Antibody Fv variants against a Pseudorhodobacter DUF1311 domain-containing protein

Target: MDASCIGAASGICMEQPGGFTTQGMSQCTSAETEVWDGHLNRAYKARMAEITPDQKTALREAQRAWIAFRDADCGLQYQMFIDGTMRSNIYTGCMLEMTARRALALRDLGGM

Starting Fv: VH: EVQLVESGGGLVQPGGSLRLSCAASGFPASVFNINWVRQAPGKGLEWVGQIRRSTKGSTTHYAESVKGRFTISRDDSKNSLYLQMNSLKTEDTAVYYCARLDLRHGINTLYWGQGTTVTVSS VL: DIVMTQTPLSLSVTPGQPASISCKSSQSLLNSDGDTLLNWVLQKPGQSPQRLIEEVSIRESGVPDRFSGSGSGTDFTLKISRVEAEDVGVYYCMQSLELLTFGQGTKLEIK

The predicted pose of the binder on its target:
Amino acid sequence: MDASCIGAASGICMEQPGGFTTQGMSQCTSAETEVWDGHLNRAYKARMAEITPDQKTALREAQRAWIAFRDADCGLQYQMFIDGTMRSNIYTGCMLEMTARRALALRDLGGM
Amino acid sequence: EVQLVESGGGLVQPGGSLRLSCAASGFPASVFNINWVRQAPGKGLEWVGQIRRSTKGSTTHYAESVKGRFTISRDDSKNSLYLQMNSLKTEDTAVYYCARLDLRHGINTLYWGQGTTVTVSS
Amino acid sequence: DIVMTQTPLSLSVTPGQPASISCKSSQSLLNSDGDTLLNWVLQKPGQSPQRLIEEVSIRESGVPDRFSGSGSGTDFTLKISRVEAEDVGVYYCMQSLELLTFGQGTKLEIK
């Protein structure tokens, strides 16, 4: 599983009835994001189980900073779109990309 | 910026109804679970209910003390949540908060609104 | 429903002295990922509630290290090693495993 998989599950979801509506696309993107969040959480826990106490502190702080950045950056994209109907799609797309790439980064940290 | 702003509180008679609003800013309200929590004067915090995010079917859940009288809903076009309170009792007098809690392993976040005051009295 | 029981409900503490608050849940707060979803929340006078500690022992950013949480399963403790005047308020344990439930609260006062 690599970066080329990002968006694949949501694309399949959008082919179902109701998936091409504005709400349906946002729900499909969010559903894939939850799958990637599962990968992120597993990678995070795997790293925490194999590192020193000082490294645990550093990883926790990095993850908190990443969450703060994700919320700010996706919130910025959400804020930049006036007139509402695409705002959720912009936000959920940002969340998908951020979450998926963080999951891969944490997984790859373990391969070092 | 993630913000939650409650409104709609006021004075109401026992047996009356009131609808509270929670306006979400900086995120789509449908993407997160949103909770209502209240605090009666001089009392502790009490969870009131939750509406789950759309990927969980937007199901609603309520504390036993309010079940059947309170209804939580979400209007995605206004990015807002509502707490419809019917058959109000004096013990429903409280400050009401909405709260966004995202419960992921190692990435929990919790945001509170500032609260809106409901007073139920004759 | 998960019931959270706090003791004591009130503490009066001389500045500089330690304080300890116990919280007991009606069932284990351990989730399928091995995390224990017990939180400590402080409400200072006239303010909205703020979380101090997540997952039993992990302090929120900016929380002084004189606050420490411990426990497992169903039994949890919040300790303040040296109480300061700014620590006054009501402390709640809160479970987030299944919906949300709060303990009754422990009012901390100076004196």

The site was helical, with acidic residues (E34, D37, D71), basic residues (K45, R60, R64, R70) and an aromatic patch (Y78, Y91). The heavy chain initially covered the acids and aromatics, while the light chain met K45, R60 and R64. Numbering is sequential along each chain. All structures and outcomes were computed, not measured.

The first design carried heavy-chain F27D+R100N+R104P and light-chain I58L, and predicted binding was greatly impaired. In the parent sequence, these positions had met target Y91, D71, D37 and R60, respectively. No reliable placement emerged, so the likely costs, an aromatic contact and the arginine salt bridges, could only be inferred.

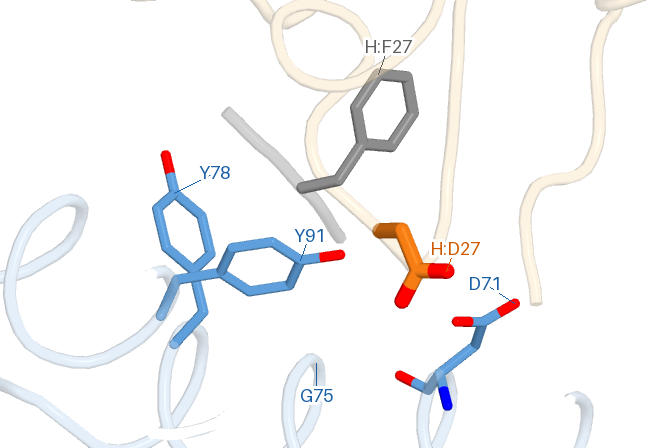
Heavy-chain F27D near target D71, Y78 and Y91, with the old side chain gray, the new one orange and target residues blue. Each close-up shows one of several predicted models, with close polar atoms joined by dashes; the description keeps to bonds found in a majority of the models.

Versus the parent sequence, heavy-chain G26S+F27I with light-chain D35Y+E60G was predicted to bind worse. Heavy-chain I27 only grazed target Y91, where phenylalanine had packed. Light-chain Y35 traded a salt bridge to target K45 for packing on N41 and Y44. The other swapped positions stayed peripheral.

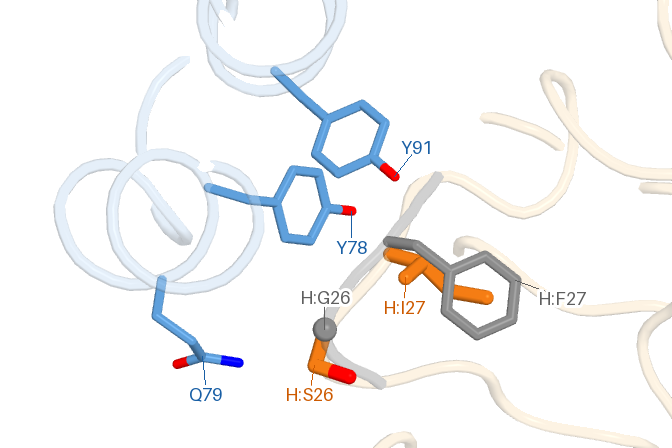
Heavy-chain G26S+F27I beside target Y78, Q79 and Y91.

With heavy-chain P28A and light-chain I58N, the Fv was expected to bind more strongly, and this became the parent sequence. Alanine kept target Y91 but gave up Y78 and S88, while asparagine still lay against target R60. Elsewhere, heavy-chain V2 reached target D71, and heavy-chain H105 reached target D37 and R70, so the benefit may have been indirect.

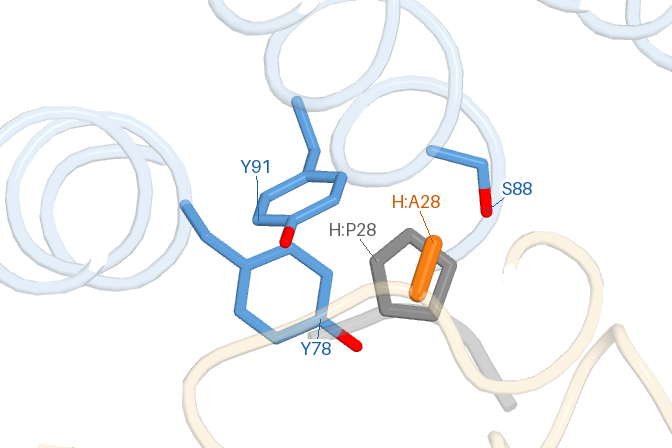
Heavy-chain P28A facing target Y78, S88 and Y91.

Heavy-chain F32D with light-chain S61D brought a large predicted loss in complex formation. Light-chain D61 gained a salt bridge to target R64, but heavy-chain position 32 left target Y91, and heavy-chain R100 lost target D71. The new charge pair apparently could not replace that ring contact and bridge.

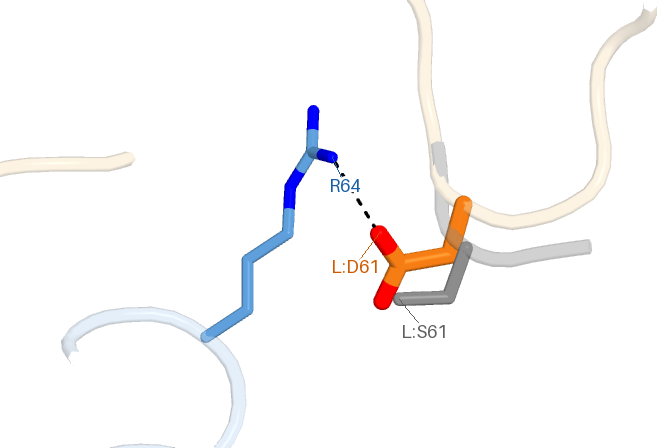
Light-chain S61D beside target R64.

Heavy-chain A28P+V31A underperformed the parent sequence in predicted binding. Proline recovered target Y78 and S88, while A31 scarcely reached the target Y91 ring that valine had packed against. Broader contact at position 28 was evidently not enough.

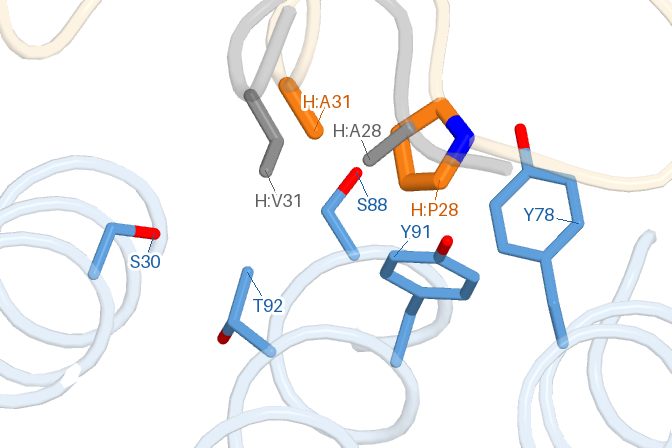
Heavy-chain A28P+V31A near target Y78, S88 and Y91.

The binder was next changed by heavy-chain D102E and light-chain E54D. Predicted binding improved, and both swaps were kept. Heavy-chain E102 formed a salt bridge with target R70, probably because glutamate reaches one methylene farther than aspartate, which had made no stable contact. The shortened light-chain D54 lost its bridge to target R60. New bridges also joined heavy-chain R104 to target D37 and light-chain D33 to target K45.

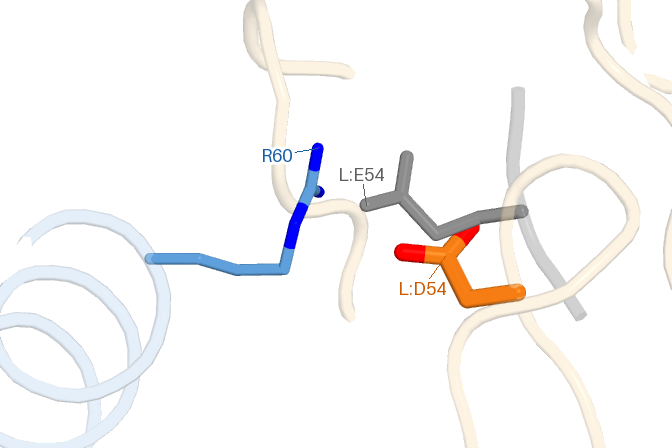
Light-chain E54D beside target R60.

Against this parent sequence, heavy-chain T55N+H105F+I107Q+Y111R was predicted to bind far worse. N55 lost threonine's hydrogen bond to target E34. F105 sat against target D37, L40, W66 and T99, away from histidine's place on N41 and Y44. Q107 hydrogen-bonded to target Y44 and R111 bridged to target D71, but these gains apparently did not offset the rearrangement.

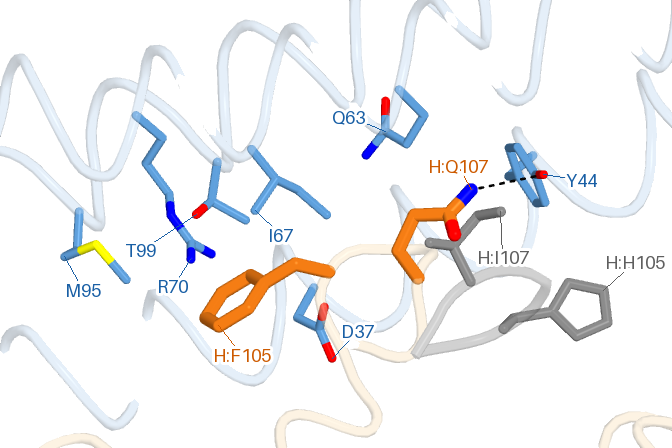
Heavy-chain H105F+I107Q near target D37, Y44, Q63 and I67, with the old binder overlaid on the new pose.

Given heavy-chain A28P+F32Y+G106A and light-chain N58V, the Fv was expected to bind less strongly. Proline again spread across the aromatic patch, tyrosine added a hydrogen bond to target Y91, and valine stayed on target R60. The backbone hydrogen bond of heavy-chain position 106 moved from target R60 to N41, and light-chain D33 lost target K45. No single cause stood out.

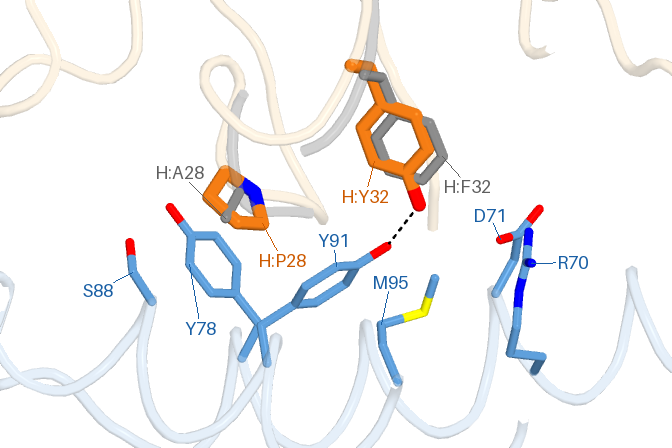
Heavy-chain A28P+F32Y facing target Y78, S88 and Y91.

Heavy-chain A28I+R100H produced a large loss in computed binding. Isoleucine covered target Y78, S88 and Y91, but histidine made no lasting contact where arginine had paired with target D71. Being shorter and mostly neutral, histidine was the likelier culprit, although light-chain D33 also lost target K45.

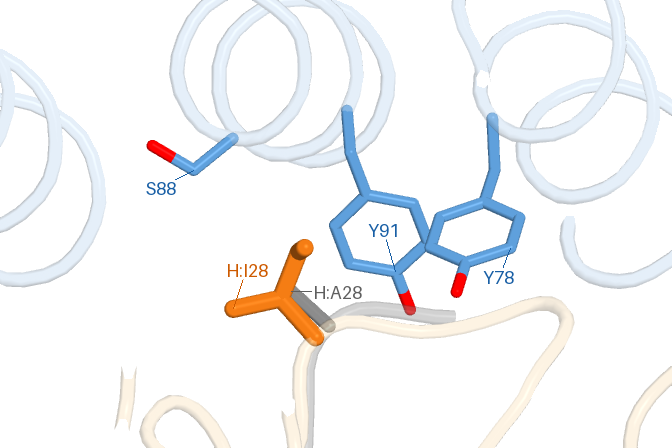
Heavy-chain A28I beside target Y78, S88 and Y91.

Light-chain D54E+N58I roughly matched the parent sequence in predicted binding and was not kept. E54 gained a bridge to target R64, and position 58 shifted its packing from target R60 to R64. Because this restored the starting light chain, the earlier gains probably came mainly from the heavy-chain swaps.

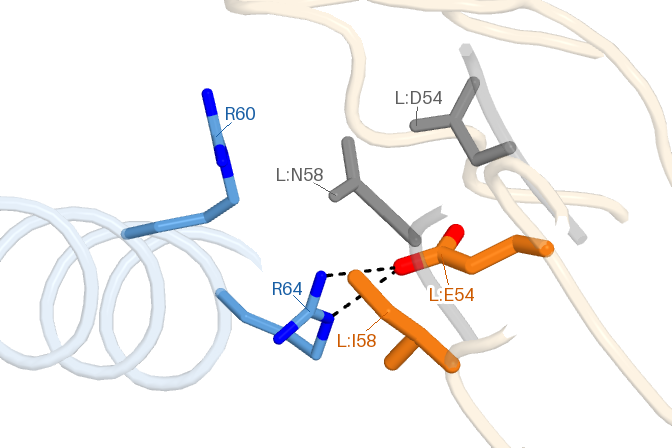
Light-chain D54E+N58I near target R60 and R64.

Changing the binder by heavy-chain H105S and light-chain N58V had about no net effect on predicted binding, and the parent sequence stood. Serine left target N41 and Y44, hydrogen-bonded to D37, R70 and Q63, and packed against I67. Valine stayed on target R60. Loss of the bridge between light-chain D33 and target K45 may have cancelled any gain.

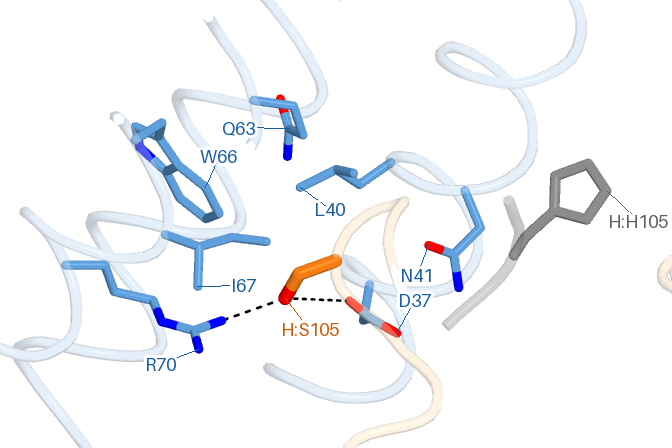
Heavy-chain H105S near target D37, N41, Q63, I67 and R70, with the old binder overlaid on the new pose.

Versus the parent sequence, heavy-chain A28Q+H105S+N108S with light-chain N58I was predicted to bind better, and all were carried forward. Heavy-chain Q28 spanned target Y78, S88 and Y91 and hydrogen-bonded to S88, which proline and isoleucine had not done. Heavy-chain S105 again engaged target D37, Q63, I67 and R70. Heavy-chain position 108 stayed out of steady contact, and light-chain I58 lay on target R60. Glutamine plausibly helped, but it was never tested alone, and heavy-chain F27 and F32 both loosened from target Y91.

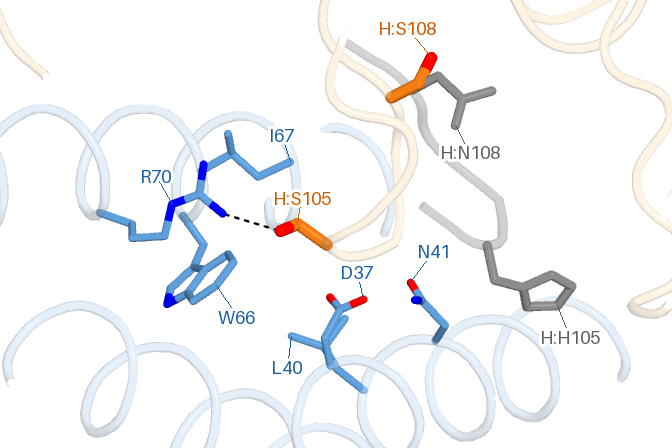
Heavy-chain H105S+N108S near target D37, I67 and R70, with the old binder overlaid on the new pose.

With heavy-chain I107D and light-chain E60D, binding was expected to be weaker. Isoleucine had rested against target Y44, R60 and Q63, whereas its replacement packed only on I67, suggesting that this surface preferred a larger, nonpolar group. Heavy-chain Q28 also lost its hydrogen bond to target S88. Light-chain position 60 remained at the fringe of target R64.

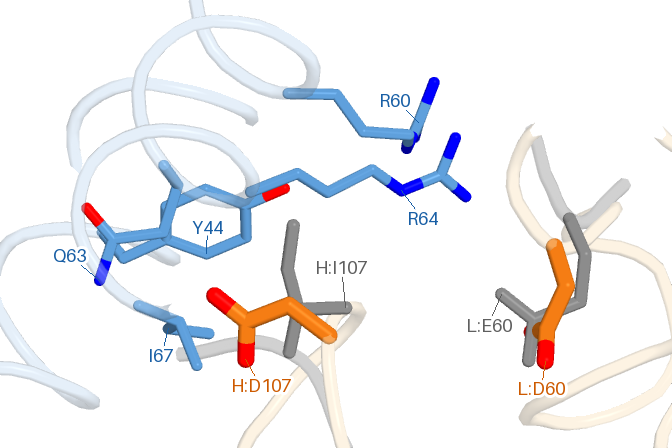
Heavy-chain I107D and light-chain E60D near target Y44, R60, Q63, R64 and I67.

Heavy-chain Q28P+S105L+S108N with light-chain G34D gave a large predicted loss. Proline kept glutamine's packing without the hydrogen bond to target S88. Leucine settled on target N41 and Y44, abandoning serine's bonds to D37, Q63 and R70. These polar losses seemed the likeliest cause, since the other swapped positions made little or no contact.

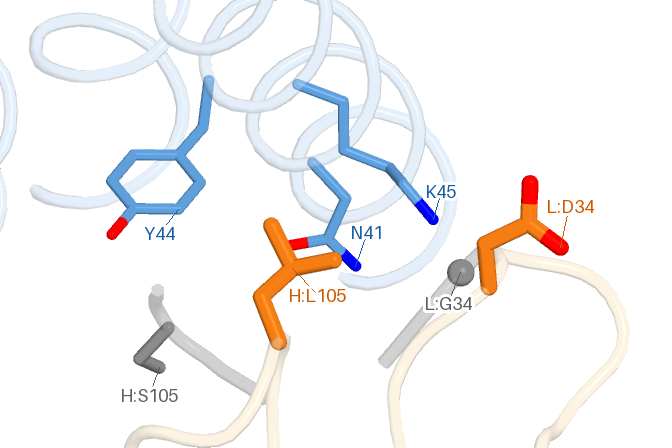
Heavy-chain S105L and light-chain G34D near target N41, Y44 and K45, with the old binder overlaid on the new pose.

Heavy-chain Q28P+S105H fell below the parent sequence in modelled binding. The bond to target S88 disappeared again, while histidine packed on target L40 and Y44 and hydrogen-bonded to N41 and Q63. Histidine and serine had fared alike in an earlier design, which pointed tentatively to position 28.

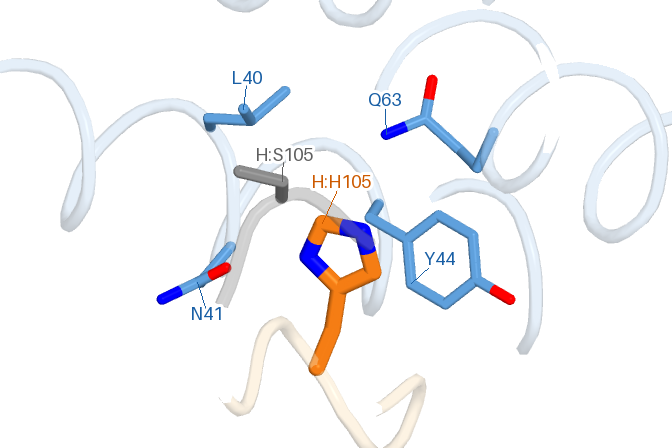
Heavy-chain S105H near target L40, N41, Y44 and Q63, with the old binder overlaid on the new pose.

After heavy-chain F27R+Q28G+V31L+S54Y, predicted binding was severely impaired. R27 packed on target Y78 and Y91, L31 extended to target M95, and Y54 reached target S26, Q27 and S30. Glycine, however, surrendered nearly all of glutamine's contacts and may have made the loop more flexible. The contacts alone did not explain so large a drop.

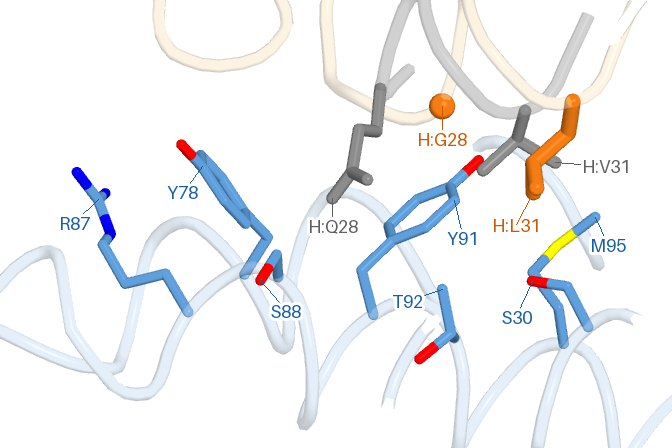
Heavy-chain Q28G+V31L facing target Y78, S88, Y91 and M95.

The best design overall differed from the start by heavy-chain P28Q+D102E+H105S+N108S and light-chain E54D. It was predicted to bind far better than the start, with a confidently modelled interface.

Final Fv: VH: EVQLVESGGGLVQPGGSLRLSCAASGFQASVFNINWVRQAPGKGLEWVGQIRRSTKGSTTHYAESVKGRFTISRDDSKNSLYLQMNSLKTEDTAVYYCARLELRSGISTLYWGQGTTVTVSS VL: DIVMTQTPLSLSVTPGQPASISCKSSQSLLNSDGDTLLNWVLQKPGQSPQRLIDEVSIRESGVPDRFSGSGSGTDFTLKISRVEAEDVGVYYCMQSLELLTFGQGTKLEIK

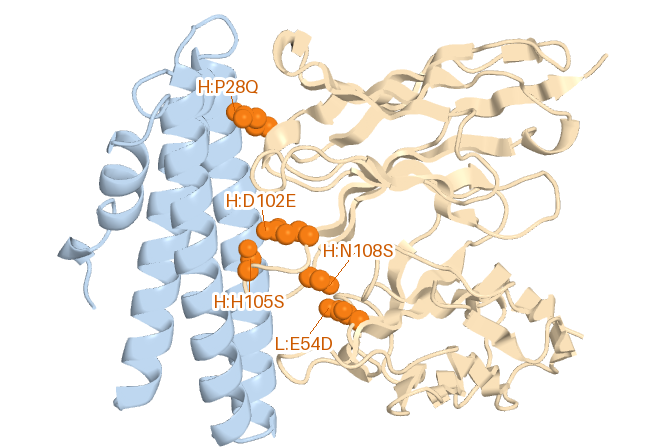
The final complex, with the target pale blue, the binder pale orange and side chains that differ from the start as orange spheres.

The predictions favored a heavy-chain CDR-H3 matched to the target's neighboring opposite charges, with arginine at 100 for target D71 and glutamate at 102 for target R70. In the best design, that loop also offered R104 to target E34 and D37, a small polar residue at 105 to target D37, Q63 and R70, and nonpolar I107 to target Y44, R60 and Q63. At the aromatic patch, they favored heavy-chain Q28, which both packed and hydrogen-bonded, alongside V31 and the phenylalanines at 27 and 32. Heavy-chain R53 and T55 held target E34, and light-chain D33 and D35 held target K45, while light-chain 54 and 58 appeared tolerant.

The predictions disfavored designs that removed heavy-chain R100, put aspartate at heavy-chain 27, 32 or 107, placed a bulky hydrophobe at 105, or put proline or glycine at 28. Every design combined swaps, so these preferences for individual positions remained inferences.